Researcher: The target is the Death on curing protein: MTTTPPRFLSPDMAVAVHDRQLAEHGGLAGVKDIGLLELALARPVNKFGYGETDPSVLAAAYAYGIARNHPLADGNKRTAWVMARLFLRLNGVEIAFDKADAIRTMLALAAGELEESALADWFRGHIVRP

The starting minibinder is: SDKPEKITKKEEKPLIRDERQKSKYTPSQEKSLQRSIKLFKNILNNSSKKDQEDILEVLEKARKEIADVLEELGN

Co-folded model of the target and the binder:
């Protein structure tokens, strides 16, 4: 019996996602603080290293790290959402959700009104089971 | 007004935008777009075809579902 470690997302992926979103929607491009970006992207890797295997927790760590640390010049909320969704999809997790609920949840996260663990619970509660 | 008399066929880099050319981006946005295209090409070329499709699908779904609204509400 073998398990494959999660597929984590690279800084190049985060920059590519950010730049694409800003090119399509406008806003100030670029990484504001590369150290904060590296810290945000390390958060789920560190949780895995300490024994966390739940992809919902790891996806929430991506969203939390980006939305709260603000490593990008603009579009931190958008990039946080896209990165969490990408992590889940590349690791074989499908979710389905009400759009208004997801928007409310991400706005609450960015405003400091939702805990990271509550976001993990939100992802977990929306996994589609074949 | 300050409109030029005509747009040349060469599409000079633009004081005047031709909307059909999709030169809607500022110079800073254009530079970011070119960097994003190069980074995505490199990432996708090192990925399986399925991964390429999954990445592109997530980007479009995430945009249509909520990312556009998050943009409207600010950072």
């Amino acid at each position: 019996m073998t398990t494959t470690p999660p597929r984590f997302l690279s800084p190049d992926m985060a920059v590519a996602v950010h730049d694409r979103q800003l090119a399509e929607h406008g806003g100030l491009a670029g990484v504001k603080d590369i150290g904060l970006l590296e810290l945000a992207l390390a958060r789920p890797v560190n949780k895995f290293g300490y024994g966390e295997t739940d992809p919902s927790v790891l996806a929430a760590a991506y969203a939390y790290g980006i939305a709260r640390n603000h490593p990008l010049a603009d579009g931190n909320k958008r990039t946080a959402w896209v990165m969490a969704r990408l992590f889940l999809r590349l690791n074989g997790v499908e979710i389905a959700f009400d759009k208004a609920d997801a928007i409310r949840t991400m706005l609450a996260l960015a405003a400091g009104e939702l805990e990271e663990s509550a976001l993990a619970d939100w992802f977990r509660g929306h996994i589609v089971r074949p | 007004s300050d409109k030029p008399e005509k747009i040349t066929k060469k599409e000079e880099k633009p004081l005047i935008r031709d909307e059909r050319q999709k030169s809607k981006y500022t110079p800073s946005q254009e530079k970011s777009l070119q960097r994003s295209i190069k980074l995505f090409k490199n990432i996708l070329n090192n990925s399986s075809k399925k991964d390429q499709e999954d990445i592109l699908e997530v980007l479009e779904k995430a945009r249509k579902e909520i990312a556009d609204v998050l943009e409207e509400l600010g950072n």

Modeller: Every structure and outcome here is a computed prediction, and none comes from a binding measurement.

Researcher: The first mutant has D51→Q and E71→W, both in binder helix 3. D51 forms a salt bridge with target R7, while E71 hydrogen-bonds to target H25 and rests against R78. What happens?

Modeller: It is a poorer predicted binder than the start, which remains the parent sequence. The mutant cannot be placed reliably, so its contacts are unknown. Removing acids near target arginines may hurt, but neither substitution can be blamed alone.

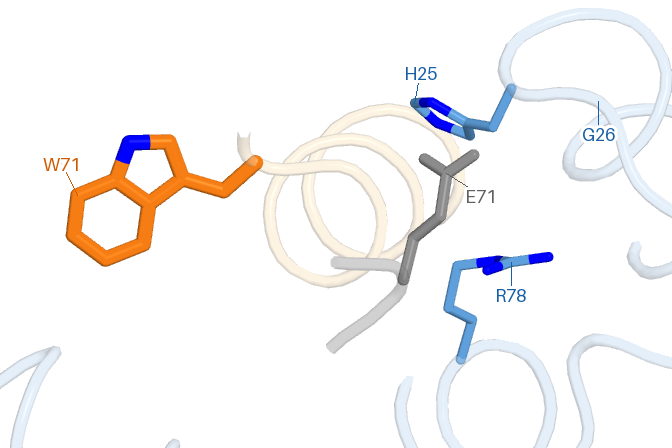
E71→W, overlaid on the earlier pose near target H25, G26 and R78, with the old side chain gray, the new one orange and target residues blue. Here and below, any dashes link polar atoms that lie close in one sampled model; the description keeps to bonds found in a majority of the models.

Researcher: What about L59→W with R63→S, also in helix 3? L59 touches target V17 and R20, and R63 lies against target H25.

Modeller: Predicted binding is about the same, and the parent sequence stays. The modelled pose is too uncertain to show what either new side chain does.

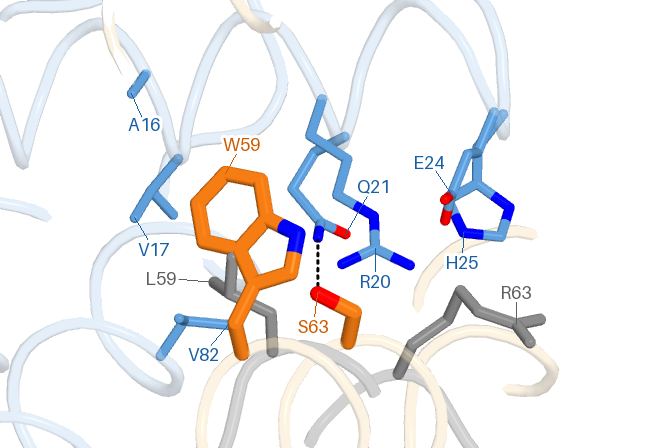
L59→W and R63→S, with target residues including V17, R20, E24 and H25.

Researcher: D18→I changes a helix 1 residue that has no steady contact with the target. Does it matter?

Modeller: It gives a large predicted gain and becomes the parent sequence. I18 sits against target A23 and E24, and binder S32 picks up target D19 and L22. A nonpolar side chain can probably settle beside the acidic E24, where an aspartate would be repelled.

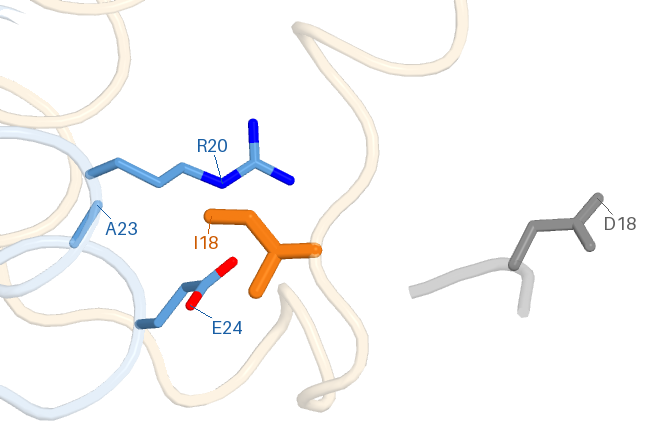
D18→I near target R20, A23 and E24, with the old binder overlaid on the new pose.

Researcher: In helix 3, D54 lies against target R89 and forms a salt bridge with it. How does D54→T fare?

Modeller: It is predicted to bind worse than the parent sequence. T54 touches target R89 and L90 but has no charge to pair with the arginine, which likely explains the loss.

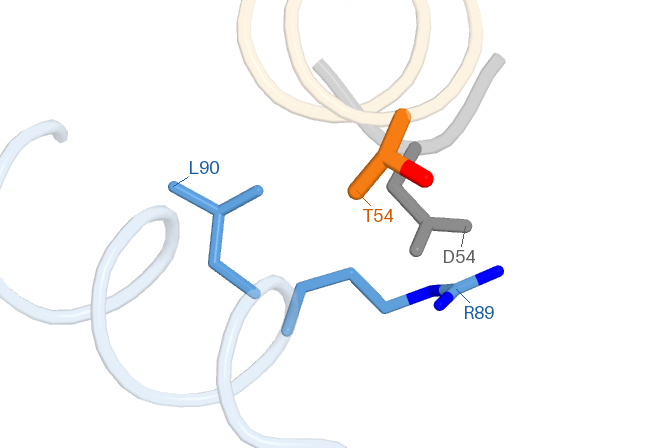
D54→T beside target R89 and L90.

Researcher: And D54→I, replacing that same partner of target R89 with a more hydrophobic side chain?

Modeller: That mutant is also inferior by the score, so D54 stays. Isoleucine reaches target R89 and L90 just as threonine does. Together, the two mutants suggest that added nonpolar contact here cannot replace the salt bridge.

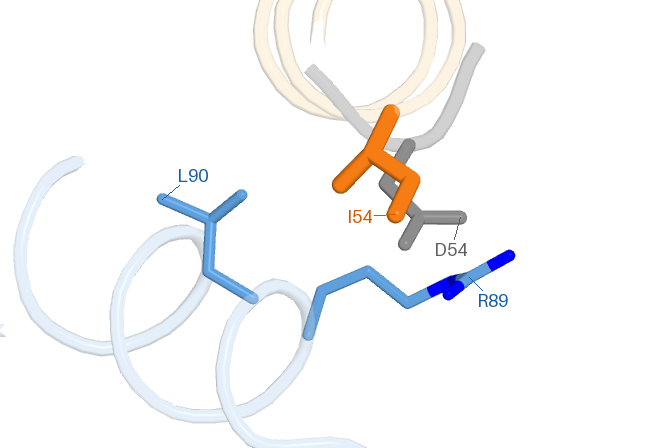
D54→I beside target R89 and L90.

Researcher: S36, in helix 2, hydrogen-bonds to the backbone of target A16 and touches D19 and R20. What does S36→F do?

Modeller: It brings a predicted loss. The ring touches the same residues but cannot make the hydrogen bond, and binder F40 loses contact with target A16 and V17. The site seems suited to a small polar side chain, with bulk disturbing its neighbours.

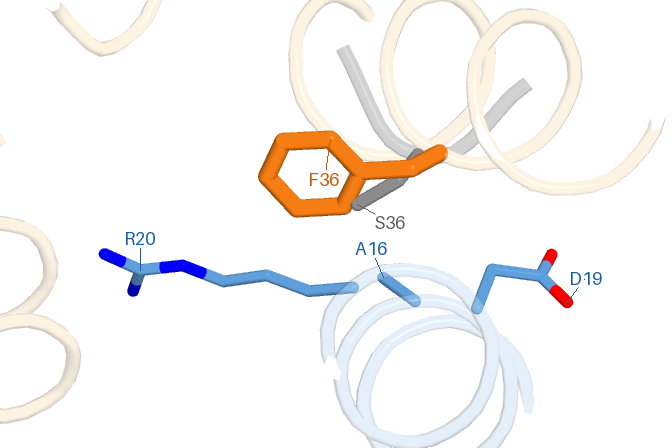
S36→F with target A16, D19 and R20.

Researcher: Next is L70→M, late in helix 3, where the leucine rests on target K77 and R78.

Modeller: The mutant is a poorer predicted binder. M70 keeps target R78 but loses K77. Branched leucine may fit the hydrocarbon stems of those side chains better than flexible methionine does.

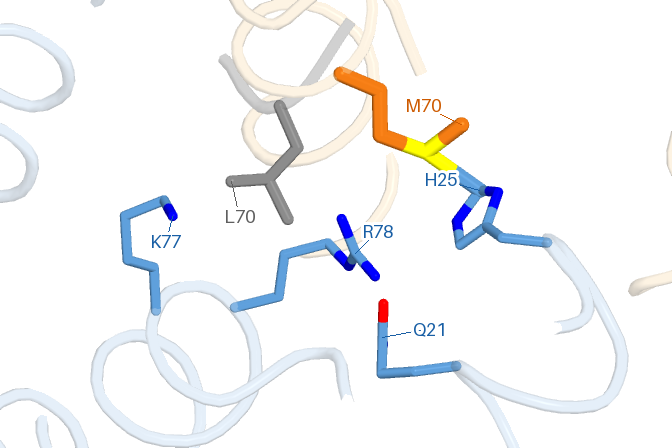
L70→M with target Q21, H25, K77 and R78.

Researcher: L33 in helix 2 touches target A23. How does L33→Y compare?

Modeller: It is about level by the score and is not carried forward. Y33 still meets target A23, so the larger ring appears to be tolerated while adding little.

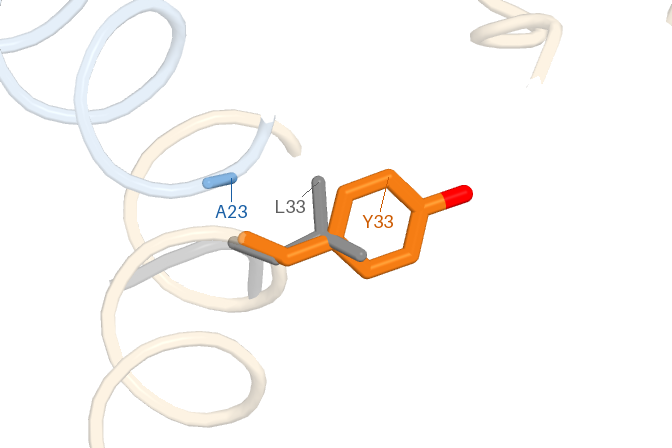
L33→Y next to target A23.

Researcher: R35→K keeps the positive charge in helix 2. The arginine lies along target D19 and forms a salt bridge with it. What is the result?

Modeller: A large predicted loss. K35 has no steady target contact, and the binder also loses the contacts of I18 with target E24, Q29 with G26, and S32 with D19. Charge alone seems insufficient: arginine's longer reach and broad, hydrogen-bonding tip may hold this region in place.

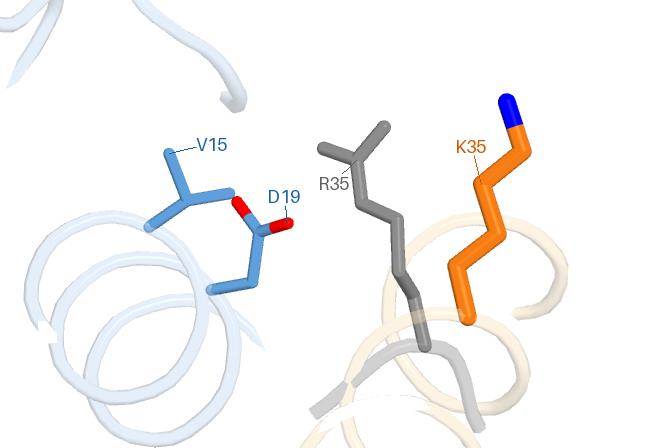
R35→K near target V15 and D19.

Researcher: In the current parent sequence, R63 of helix 3 forms a salt bridge with target E24 but sits near the positive R20. What about R63→Y?

Modeller: It is predicted to bind worse. Y63 hydrogen-bonds to the backbone of target V17 and touches R20, Q21 and V82, while binder E65 loses its hydrogen bond to target W81. The earlier mutant containing R63→S comes out level, though on a different parent sequence, so the cost may lie in accommodating the ring as much as in losing arginine.

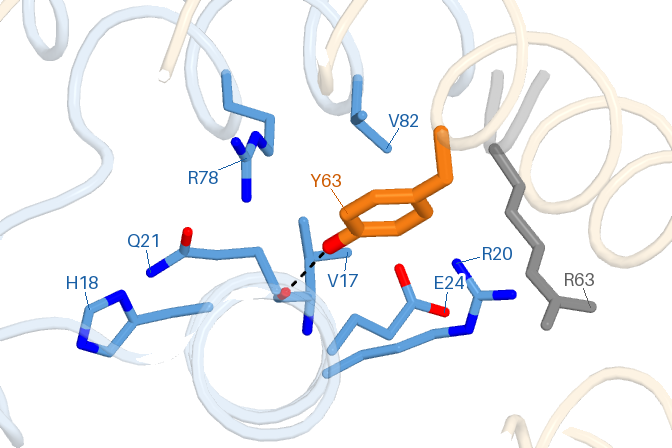
R63→Y among target residues including V17, R20, Q21, E24 and V82.

Researcher: S32→A and I43→T come together in helix 2. S32 touches target D19, L22 and A23, and I43 touches target D12 and M13.

Modeller: This mutant is far inferior by the score, and no dependable pose emerges. Both side chains get smaller, which might loosen the helix at separate points, but their individual effects cannot be told apart.

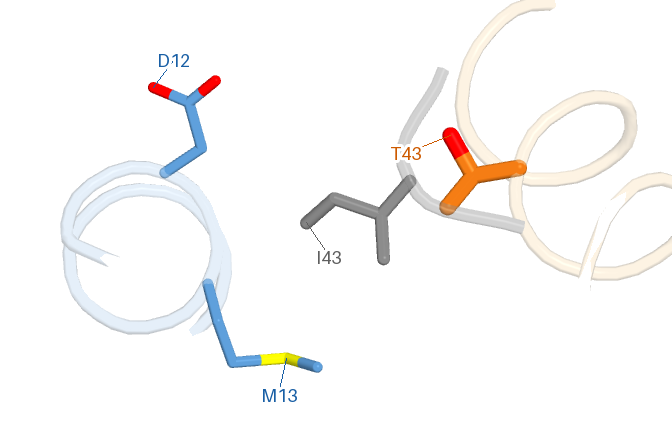
I43→T near target D12 and M13, with the mutant overlaid on the earlier pose.

Researcher: K61 in helix 3 sits close to another positive residue, target R89. What follows from K61→R?

Modeller: There is essentially no predicted change, so K61 stays. R61 forms a salt bridge with target E94 but lies near both R85 and R89, and attraction and repulsion may cancel.

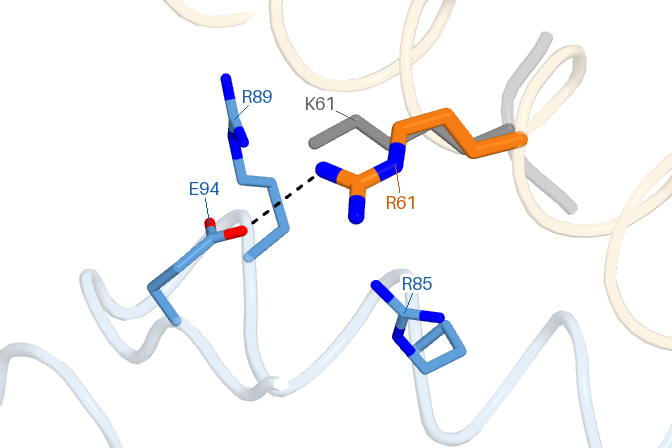
K61→R with target R85, R89 and E94.

Researcher: V69, toward the end of helix 3, leans on target I103. What does V69→P do?

Modeller: It is predicted to bind about as well as the parent sequence, which is retained. P69 still touches target I103. Proline usually disrupts a helix, but it may cost little this near the end of the chain.

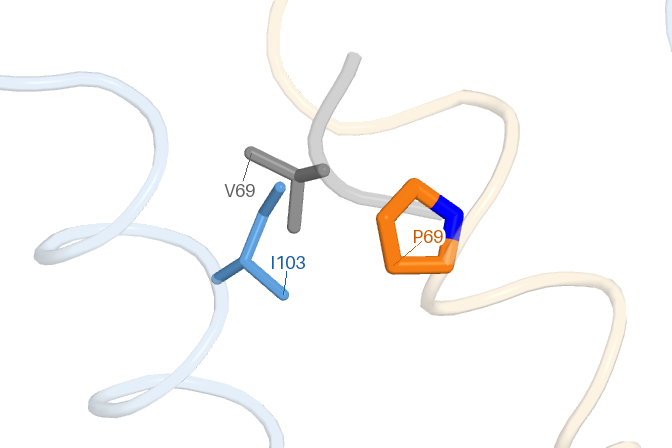
V69→P beside target I103, with the old binder overlaid on the new pose.

Researcher: Now E65→L with E72→W, in helix 3. E65 hydrogen-bonds to target W81, forms a salt bridge with R85 and touches F97. Binder E72 has no steady target contact.

Modeller: The pair gives a predicted loss. L65 meets target W81, A102, I103 and M106, while W72 only grazes I103. The new hydrophobic contacts may not repay the polar bonds of E65, although neither substitution is tested alone.

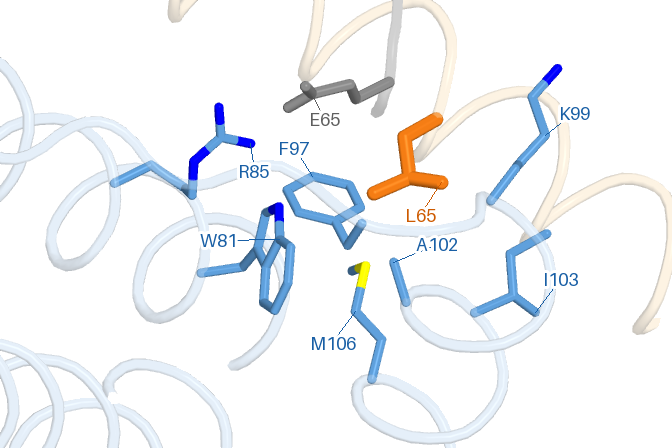
E65→L among target residues including W81, R85, F97, I103 and M106.

Researcher: Binder E19, in helix 1, makes no consistent contact with the target. How does E19→L fare?

Modeller: It is a far better predicted binder and becomes the parent sequence. L19 lies against target R20. Binder I18 gains a backbone hydrogen bond with that arginine, and binder K22 now touches target E24 and hydrogen-bonds to its backbone. Leucine probably covers the arginine's nonpolar stem and helps seat helix 1 and the following loop.

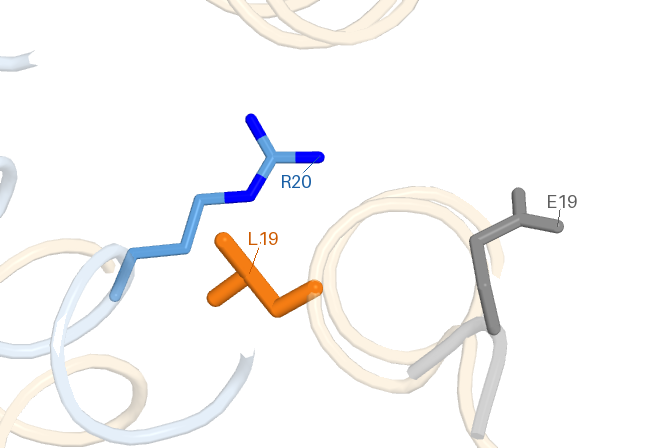
E19→L beside target R20, with the old binder overlaid on the new pose.

Researcher: K22→M changes that loop lysine, which rests on target E24 and bonds to its backbone. What happens?

Modeller: The mutant is predicted to bind far worse. M22 touches target R20 and E24, but the hydrogen bond is gone. So are the bond between binder I18 and target R20 and the contacts of binder S32 with target L22 and A23. The lysine's amino group plausibly anchors the loop in a way methionine cannot.

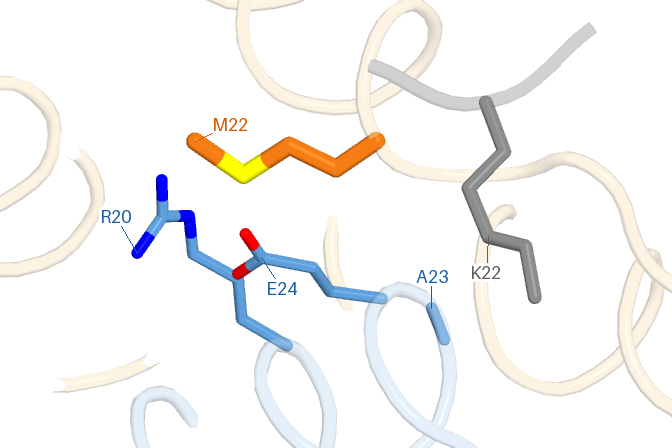
K22→M with target R20, A23 and E24.

Researcher: What about P14→K with I66→M? P14 in helix 1 has no steady target contact, and I66 in helix 3 touches target W81 and I103.

Modeller: This mutant is superior by the score, and both substitutions are carried forward. M66 keeps target W81 and I103 and adds A102 and M106, while K14 finds no lasting partner. Methionine may fill this hydrophobic patch more fully, and removing proline may steady helix 1, so neither gets sole credit.

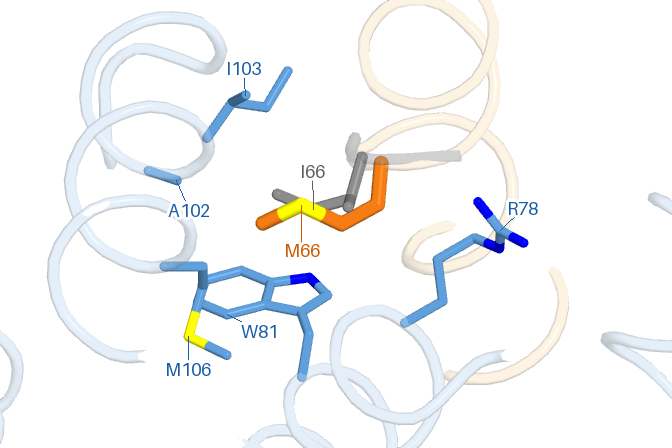
I66→M with target R78, W81, A102, I103 and M106.

Researcher: Which design is best overall?

Modeller: The one carrying P14→K, D18→I, E19→L and I66→M. It has a confidently modelled interface and is predicted to bind far better than the start: SDKPEKITKKEEKKLIRILRQKSKYTPSQEKSLQRSIKLFKNILNNSSKKDQEDILEVLEKARKEMADVLEELGN

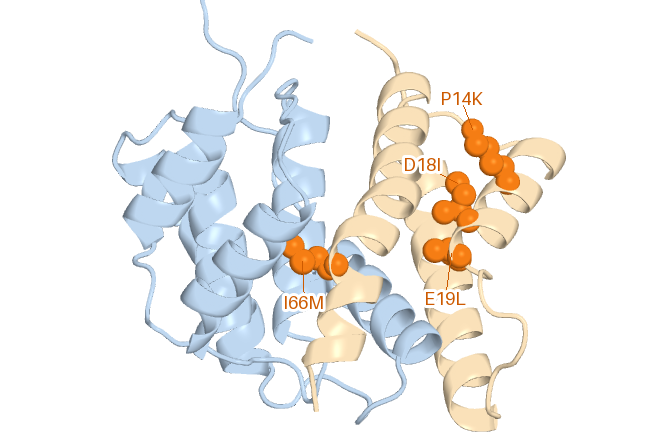
The final complex, with the target pale blue, the binder pale orange and side chains that differ from the start as orange spheres.

Researcher: What does this target want from a binder?

Modeller: The predictions favor nonpolar side chains at binder positions 18 and 19, beside the target helix carrying R20, A23 and E24. Each gives a large predicted gain as a single substitution. They also favor particular polar partners: binder K22 for the backbone of target E24, R35 for target D19, a small S36 for the backbone of target A16, and an acidic D54 for target R89.

Along helix 3, the predictions prefer leucine to methionine at 70. Evidence from paired substitutions is less certain, but it supports methionine at 66 against the target's W81 patch, together with K14, and keeping binder S32, I43, D51, E65 and E71. Positions 33, 61 and 69 tolerate the substitutions tried without benefit.

The predictions argue against trading a salt bridge or hydrogen bond for extra hydrophobic contact, placing a bulky ring at 36 or 63, or assuming that lysine can stand in for arginine at 35. They favor adding hydrophobic contact where a side chain is not yet engaged, while keeping the existing polar anchors.